Fitting a minibinder to a phage repressor-like protein

A surface that mixes positive charges, nonpolar patches and exposed backbone asks several things of a binder at once: it must pair the charges, cover the patches and offer hydrogen bonds in place of the water it displaces. This was the problem posed by a site on the bacteriophage CI repressor-like protein of Chryseobacterium defluvii. All structures and binding effects described here were computed rather than measured.

Target sequence: MKTKTKYEENIERISNDFPIVRRFFTAVYHVIATENLRGFHTFCVINNLNTSNMARLTKEPHRQFPLNLLTLMVEKYNFSAHWLVTGKGPLKNND

Starting minibinder, 81 residues: SLEEEEEFEEEDELEEKLSDEEWKEYVKKKSKVYKTMKKAAEENGVDYNELIIKTIRKFINFGVMSEEEIAEAVKEILEEQ

At the start, the binder's acidic first helix formed a salt bridge with target Lys59 and laid Phe8 against target Phe40, Ala55 and Thr58. In its second helix, Asp20 paired with target Arg38, and Trp23 covered the target loop from Asn36 to Arg38. Its third helix presented Ile52, Ile53 and Ile56 to the surface around target Tyr29 and His30. Each variant was made from the best design so far, the working design, and replaced it only if predicted to be better.

R57L, in the third helix, was expected to strengthen the complex. Binder Arg57 had rested against target Glu8 and made a backbone hydrogen bond to target Thr5. Leucine kept both contacts and also reached target Tyr7, suggesting that nonpolar packing on this ring was worth more than a positive charge near the glutamate. This became the working design.

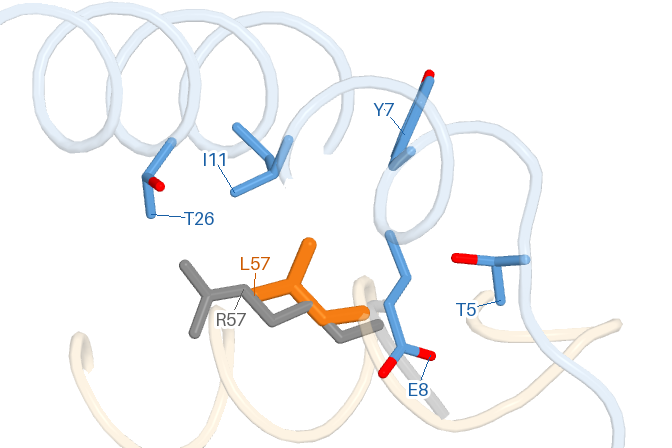
R57L, with the old side chain gray, the new one orange, and target residues including Thr5, Tyr7 and Glu8 blue. Only one of the repeated predictions is pictured each time, with dashes for its possible hydrogen bonds; the discussion ignores those that don't recur across predictions.

With F8Q/E16N/W23D applied, predicted binding weakened greatly, and the binder could not be placed reliably. In the working design, Phe8 and Glu16 only grazed the target, whereas Trp23 lay across target Asn36, Leu37 and Arg38. Trading that broad ring for a small acid was a plausible cause, though it was not tested alone.

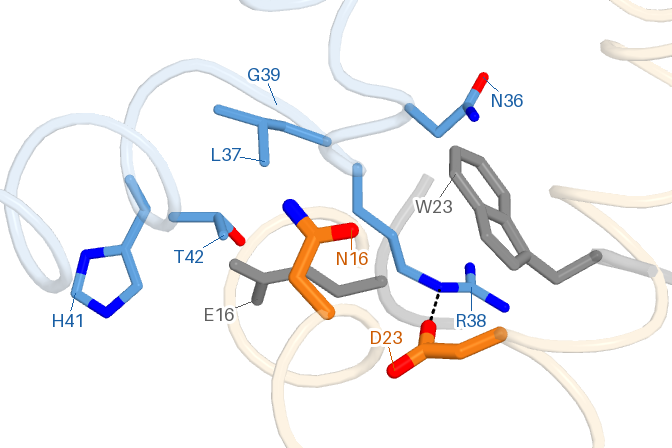
E16N and W23D beside target Asn36, Leu37, Arg38 and His41.

E16H improved modelled target engagement and was carried forward. Glu16, in the binder's first helix, had brushed target Arg38 and His41, while histidine brushed only Arg38. The mutation removed a negative charge from a very acidic helix, but the contacts did not explain the gain.

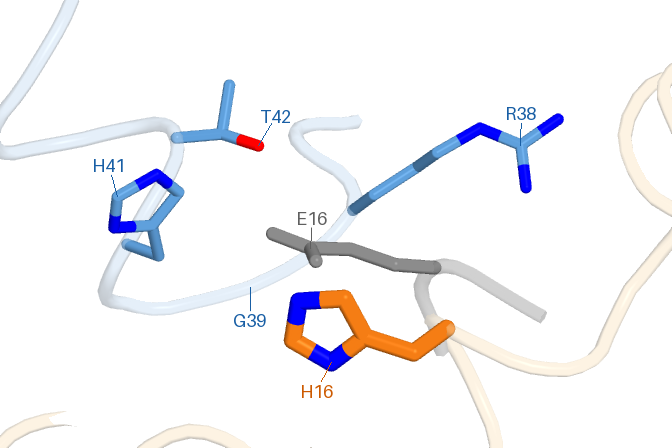
E16H near target Arg38, Gly39 and His41.

D12H/W23Y/F59M was expected to weaken the complex severely, and no dependable binding arrangement emerged. Binder Asp12 had sat against target Gly39 and Phe40, hydrogen bonding to the latter's backbone, a role well suited to a small carboxylate. Binder Trp23 had covered the neighbouring target loop, while Phe59 hardly reached target Thr5. Either of the first two mutations could reasonably have done the damage.

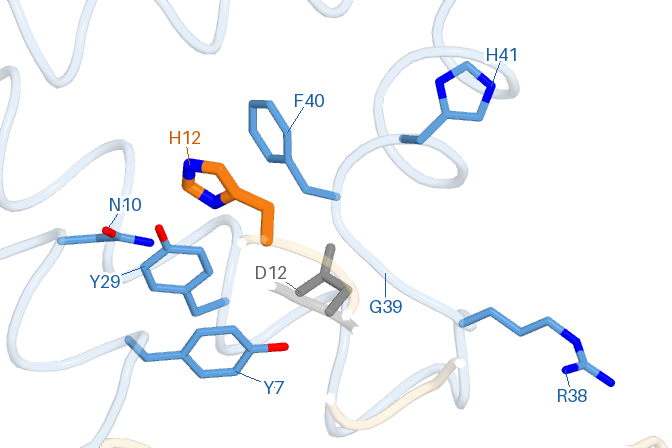
D12H beside target Gly39, Phe40 and His41.

When D12E was applied, predicted binding stayed about the same, so aspartate remained. Glutamate preserved the hydrogen bond to the backbone of target Phe40 but gave up the packing on Gly39 and Phe40. The acidic group therefore seemed to matter more than its exact reach.

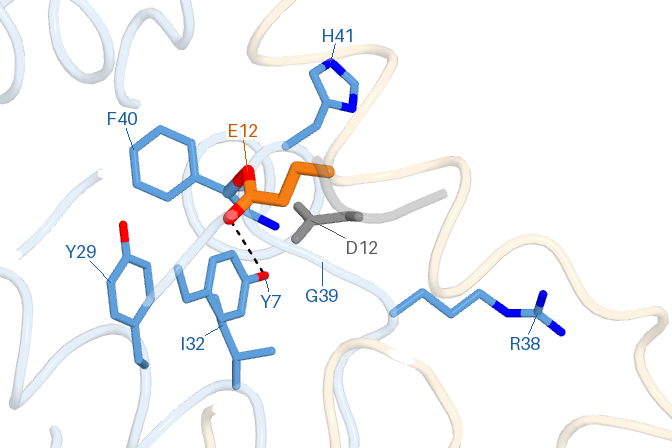
D12E near target Arg38, Gly39 and Phe40.

F59Y left computed engagement comparable to that of the working design and was not adopted. At this binder loop position, both rings merely skimmed target Thr5, and the added hydroxyl found no steady partner on the target.

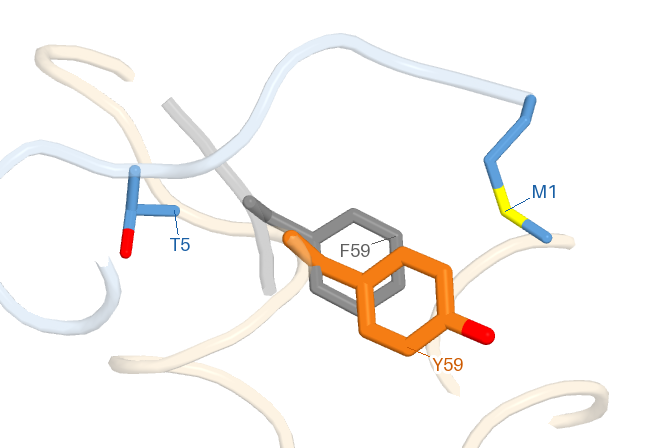
F59Y with target Met1 and Thr5.

S19A/L57K/E69R was predicted to make the complex much weaker. The binder shifted, and its Lys57 lost leucine's hydrogen bond to target Thr5 and packing on Tyr7, making only glancing contact with Glu8 and Tyr29. Binder position 19 still just brushed target Arg38, and position 69 had no stable contact either way. Suspicion thus fell on L57K, without proof.

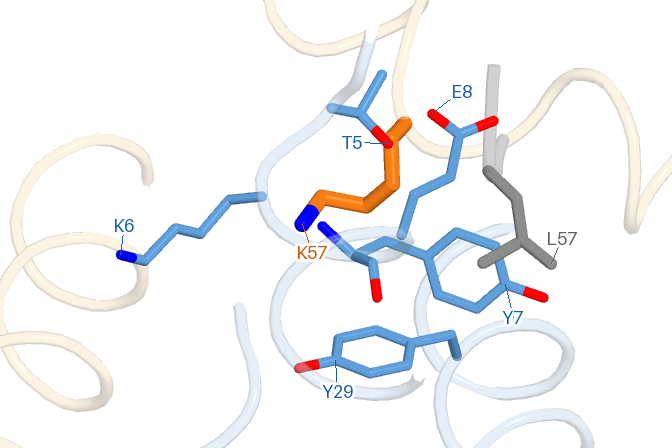
L57K near target Thr5, Tyr7, Glu8 and Tyr29, with the old binder laid onto the new pose.

With L57Q alone, modelled binding fell sharply. Glutamine lost leucine's contacts with target Thr5, Tyr7 and Glu8 and scarcely reached Thr26. New packing between binder Ile56 and target His30 did not compensate. A polar amide appeared to be a poor substitute for leucine's hydrocarbon surface.

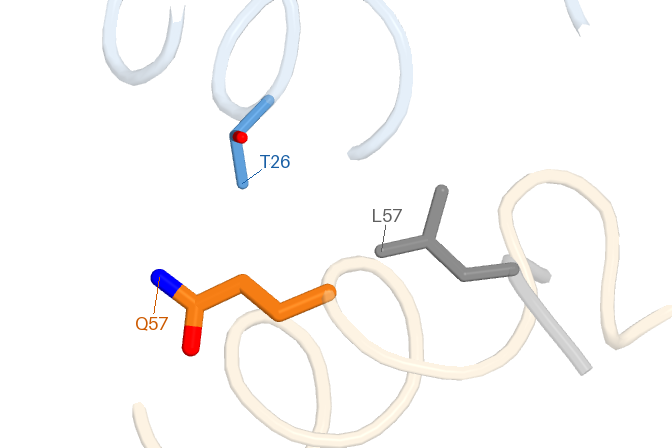
L57Q and target Thr26, with the old binder laid onto the new pose.

E7D/V27E/E69L greatly reduced predicted engagement. Yet binder Asp7 kept the salt bridge to target Lys59, binder Glu27 still lay against target Asn36, and position 69 still had no steady partner. Binder Asp12 even gained contact with target His41. Putting a charge where valine had packed may have been costly, but the contacts gave no clear explanation.

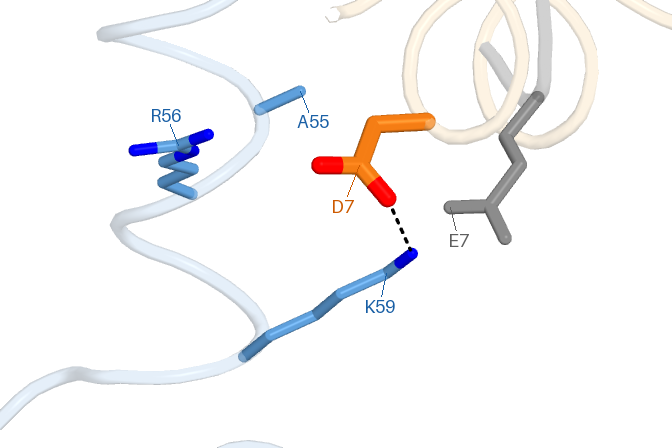
E7D near target Ala55, Arg56 and Lys59.

L57V was expected to weaken the complex. Valine retained contact with target Glu8 but lost Tyr7 and the hydrogen bond to Thr5. The binder moved, bringing its Ile60 onto target Tyr7 and its Asn61 onto target Thr5. Taken together, the variants at position 57 suggested a need for both nonpolar character and enough length to reach the ring.

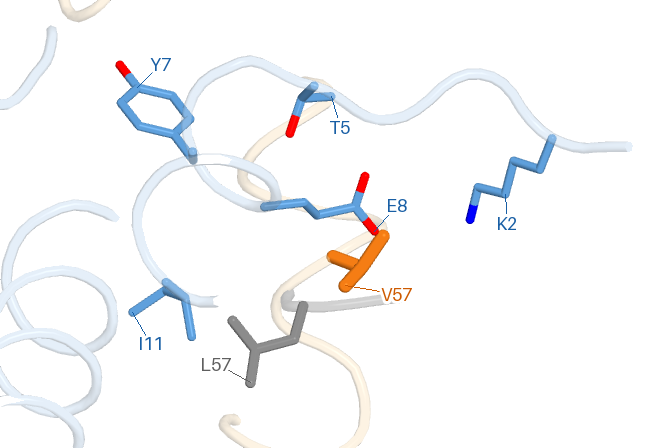
L57V beside target Thr5, Tyr7 and Glu8.

When E9T/L18W/I53Q was applied, computed binding weakened. Binder position 9 made no lasting contact, and Trp18 kept leucine's backbone hydrogen bond to target Arg38. Binder Ile53, however, had covered target Thr26, His30 and Leu91, and glutamine held only Leu91. Other contacts rearranged: binder Glu15 and His16 gained hydrogen bonds, while Leu57 lost its hold on target Thr5 and Tyr7. Reduced nonpolar packing along the third helix was a likely contributor, though no mutation was isolated.

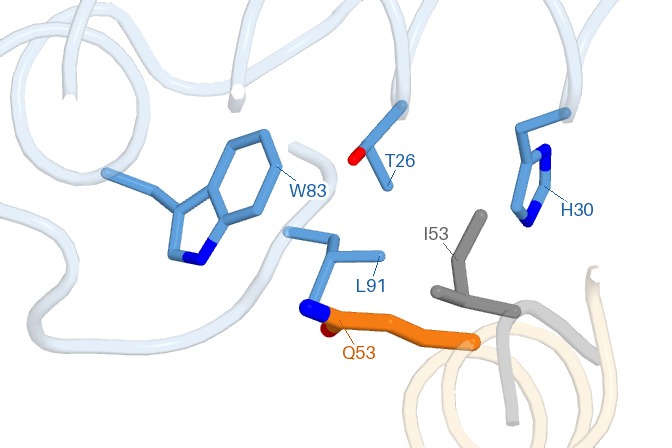
I53Q among target Thr26, His30, Trp83 and Leu91.

E15L lowered modelled engagement relative to the working design. Both side chains lay against target Arg38 from the binder's first helix, but leucine could not complement arginine's positive charge, which probably accounted for the loss.

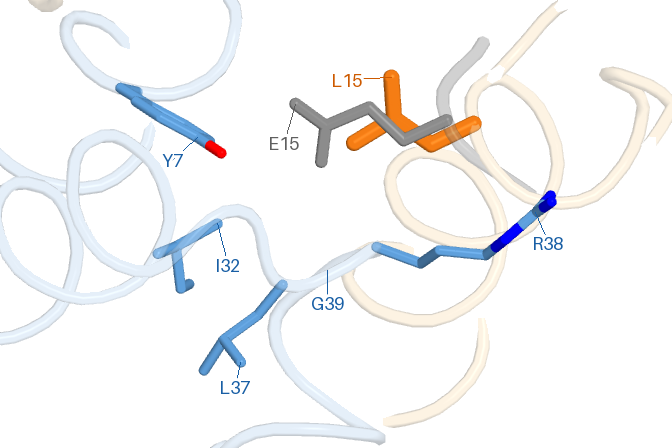
E15L near target Leu37, Arg38 and Gly39.

K58Q was predicted to loosen the complex. Lys58, at the end of the binder's third helix, had lightly touched target Thr3, Thr5 and Glu8, whereas glutamine brushed Lys2, Thr3 and Thr5. Losing the attraction to Glu8 may have outweighed the packing that binder Glu7 gained on target Lys59.

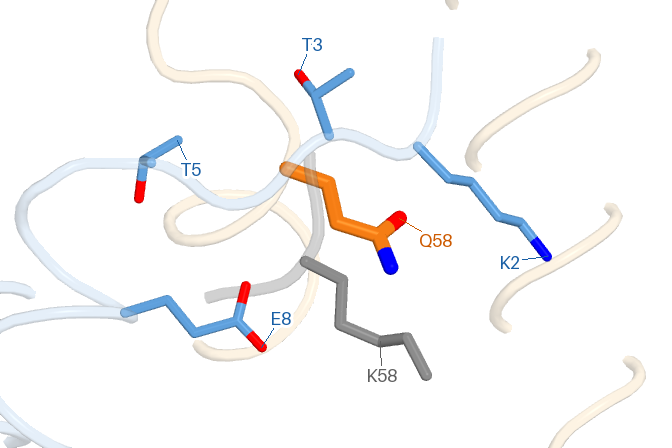
K58Q with target Lys2, Thr3, Thr5 and Glu8.

With I60H in place, binding was expected to persist largely unchanged, and the mutation was not kept. This binder loop residue exchanged packing on target Thr3 for packing on Thr5, apparently an even trade.

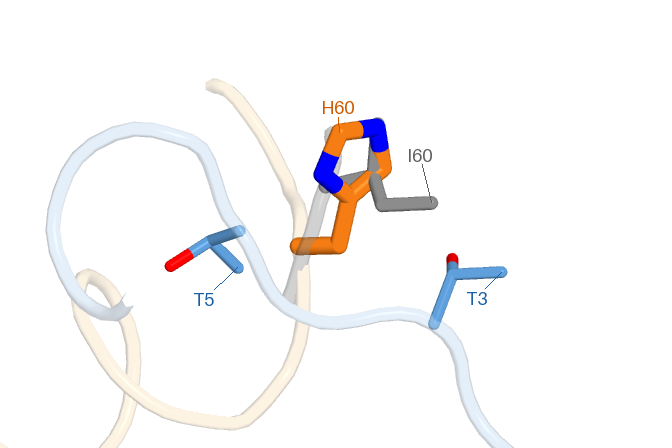
I60H beside target Thr3 and Thr5.

K30G/Y34N/K58Q sharply reduced computed engagement, leaving the binder's placement uncertain. Binder Lys30 and Tyr34 had both hydrogen bonded to the backbone of target Ala33, and Lys30 also to target Asn36. The shorter replacements presumably could not span those gaps, and glycine tends to destabilize helices. K58Q had already been unfavorable alone, so the blame could not rest on the second helix with certainty.

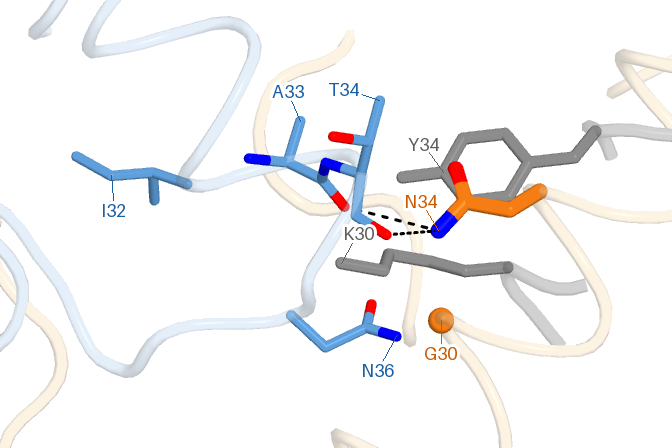
K30G and Y34N near target Ala33, Thr34 and Asn36.

E4T was expected to leave the complex about as stable as before. Binder Glu4 had only grazed target Lys59, and threonine settled against target Ala55 instead. The new contact brought no evident benefit, so glutamate stayed.

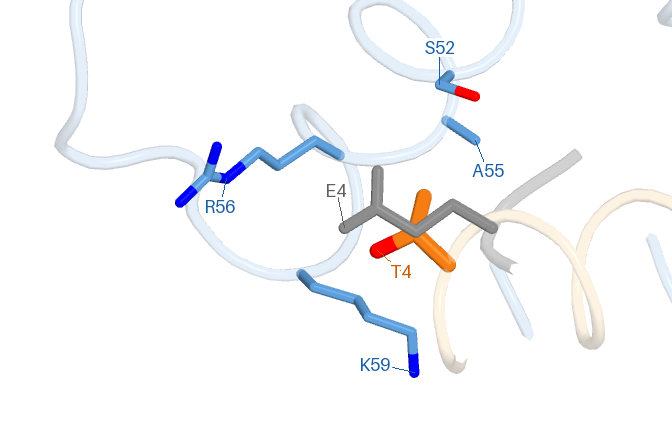
E4T near target Ala55, Arg56 and Lys59.

When Y48K/F59Y/I60K was applied, predicted binding strengthened greatly, and this became the working design. Binder Tyr59 now lay against target Lys2, while Lys60 kept isoleucine's packing on target Thr3. Backbone-to-backbone hydrogen bonds joined binder Leu57, Lys58 and Lys60 to target Thr5, Thr3 and Met1, respectively, much as neighbouring strands pair. Elsewhere, binder Glu7 gained a salt bridge with target Arg13, and binder Tyr34 lost its hydrogen bond to target Ala33.

Pairing with the target's N-terminal backbone plausibly drove the gain, but no single mutation could be credited. F59Y alone had made little difference, and position 48, with no steady target contact before or after, might still have acted indirectly.

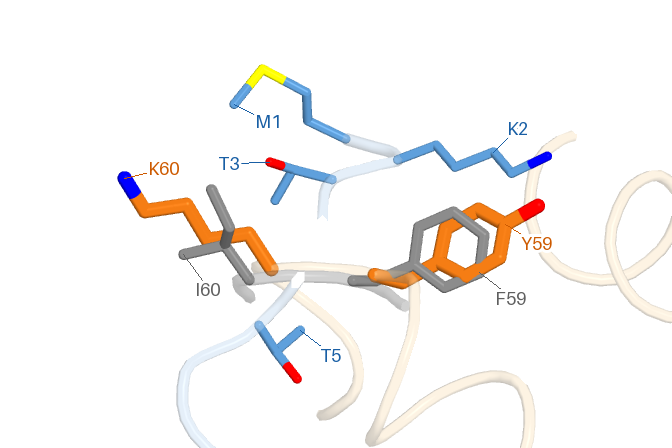
F59Y and I60K alongside target Met1, Lys2, Thr3 and Thr5.

E4N gave modelled engagement similar to that of the new working design and was not adopted. Binder Glu4 had by then been resting on target Lys59, whereas asparagine found no stable partner, and binder Glu15 lost a backbone hydrogen bond to target Arg38. Both contacts appeared dispensable.

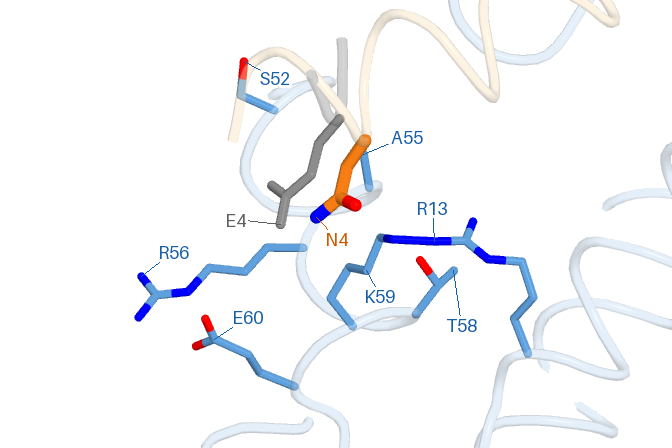
E4N near target Ala55, Arg56 and Lys59.

The best design overall carried E16H/Y48K/R57L/F59Y/I60K. It was predicted to bind far better than the starting design, with a confidently modelled interface.

Final sequence: SLEEEEEFEEEDELEHKLSDEEWKEYVKKKSKVYKTMKKAAEENGVDKNELIIKTILKYKNFGVMSEEEIAEAVKEILEEQ

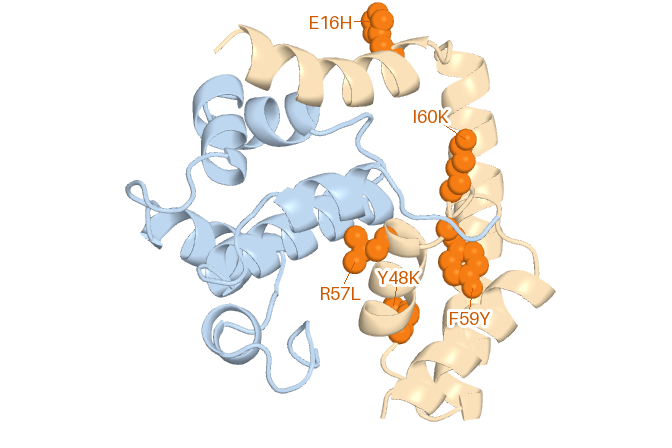
The whole final complex, with the target pale blue, the binder pale orange, and side chains that differ from the start as orange spheres.

For this target, the predictions favored a binder whose residues 57 to 60 ran along the target's N-terminal backbone. They preferred leucine at 57, reaching target Tyr7, and lysine at 58, near target Glu8, with Tyr59 and Lys60 favored as a set with Lys48. Nonpolar side chains at binder positions 52, 53 and 56 covered the target helix around His30. Along the target stretch from Asn36 to His41, the favored design placed acids at binder positions 12, 15 and 20, a broad ring at 23 and a long hydrogen bond donor at 30, although among these only 12 and 15 were tested singly. Histidine was preferred to glutamate at binder position 16 for unclear reasons, and position 4 tolerated small polar residues.

The predictions argued against polar or shorter side chains at binder position 57 and against removing the charge at 15 or 58. Less certainly, because the mutations came in groups, they also discouraged shrinking binder Trp23, Lys30 or Tyr34, or making positions 27 and 53 polar.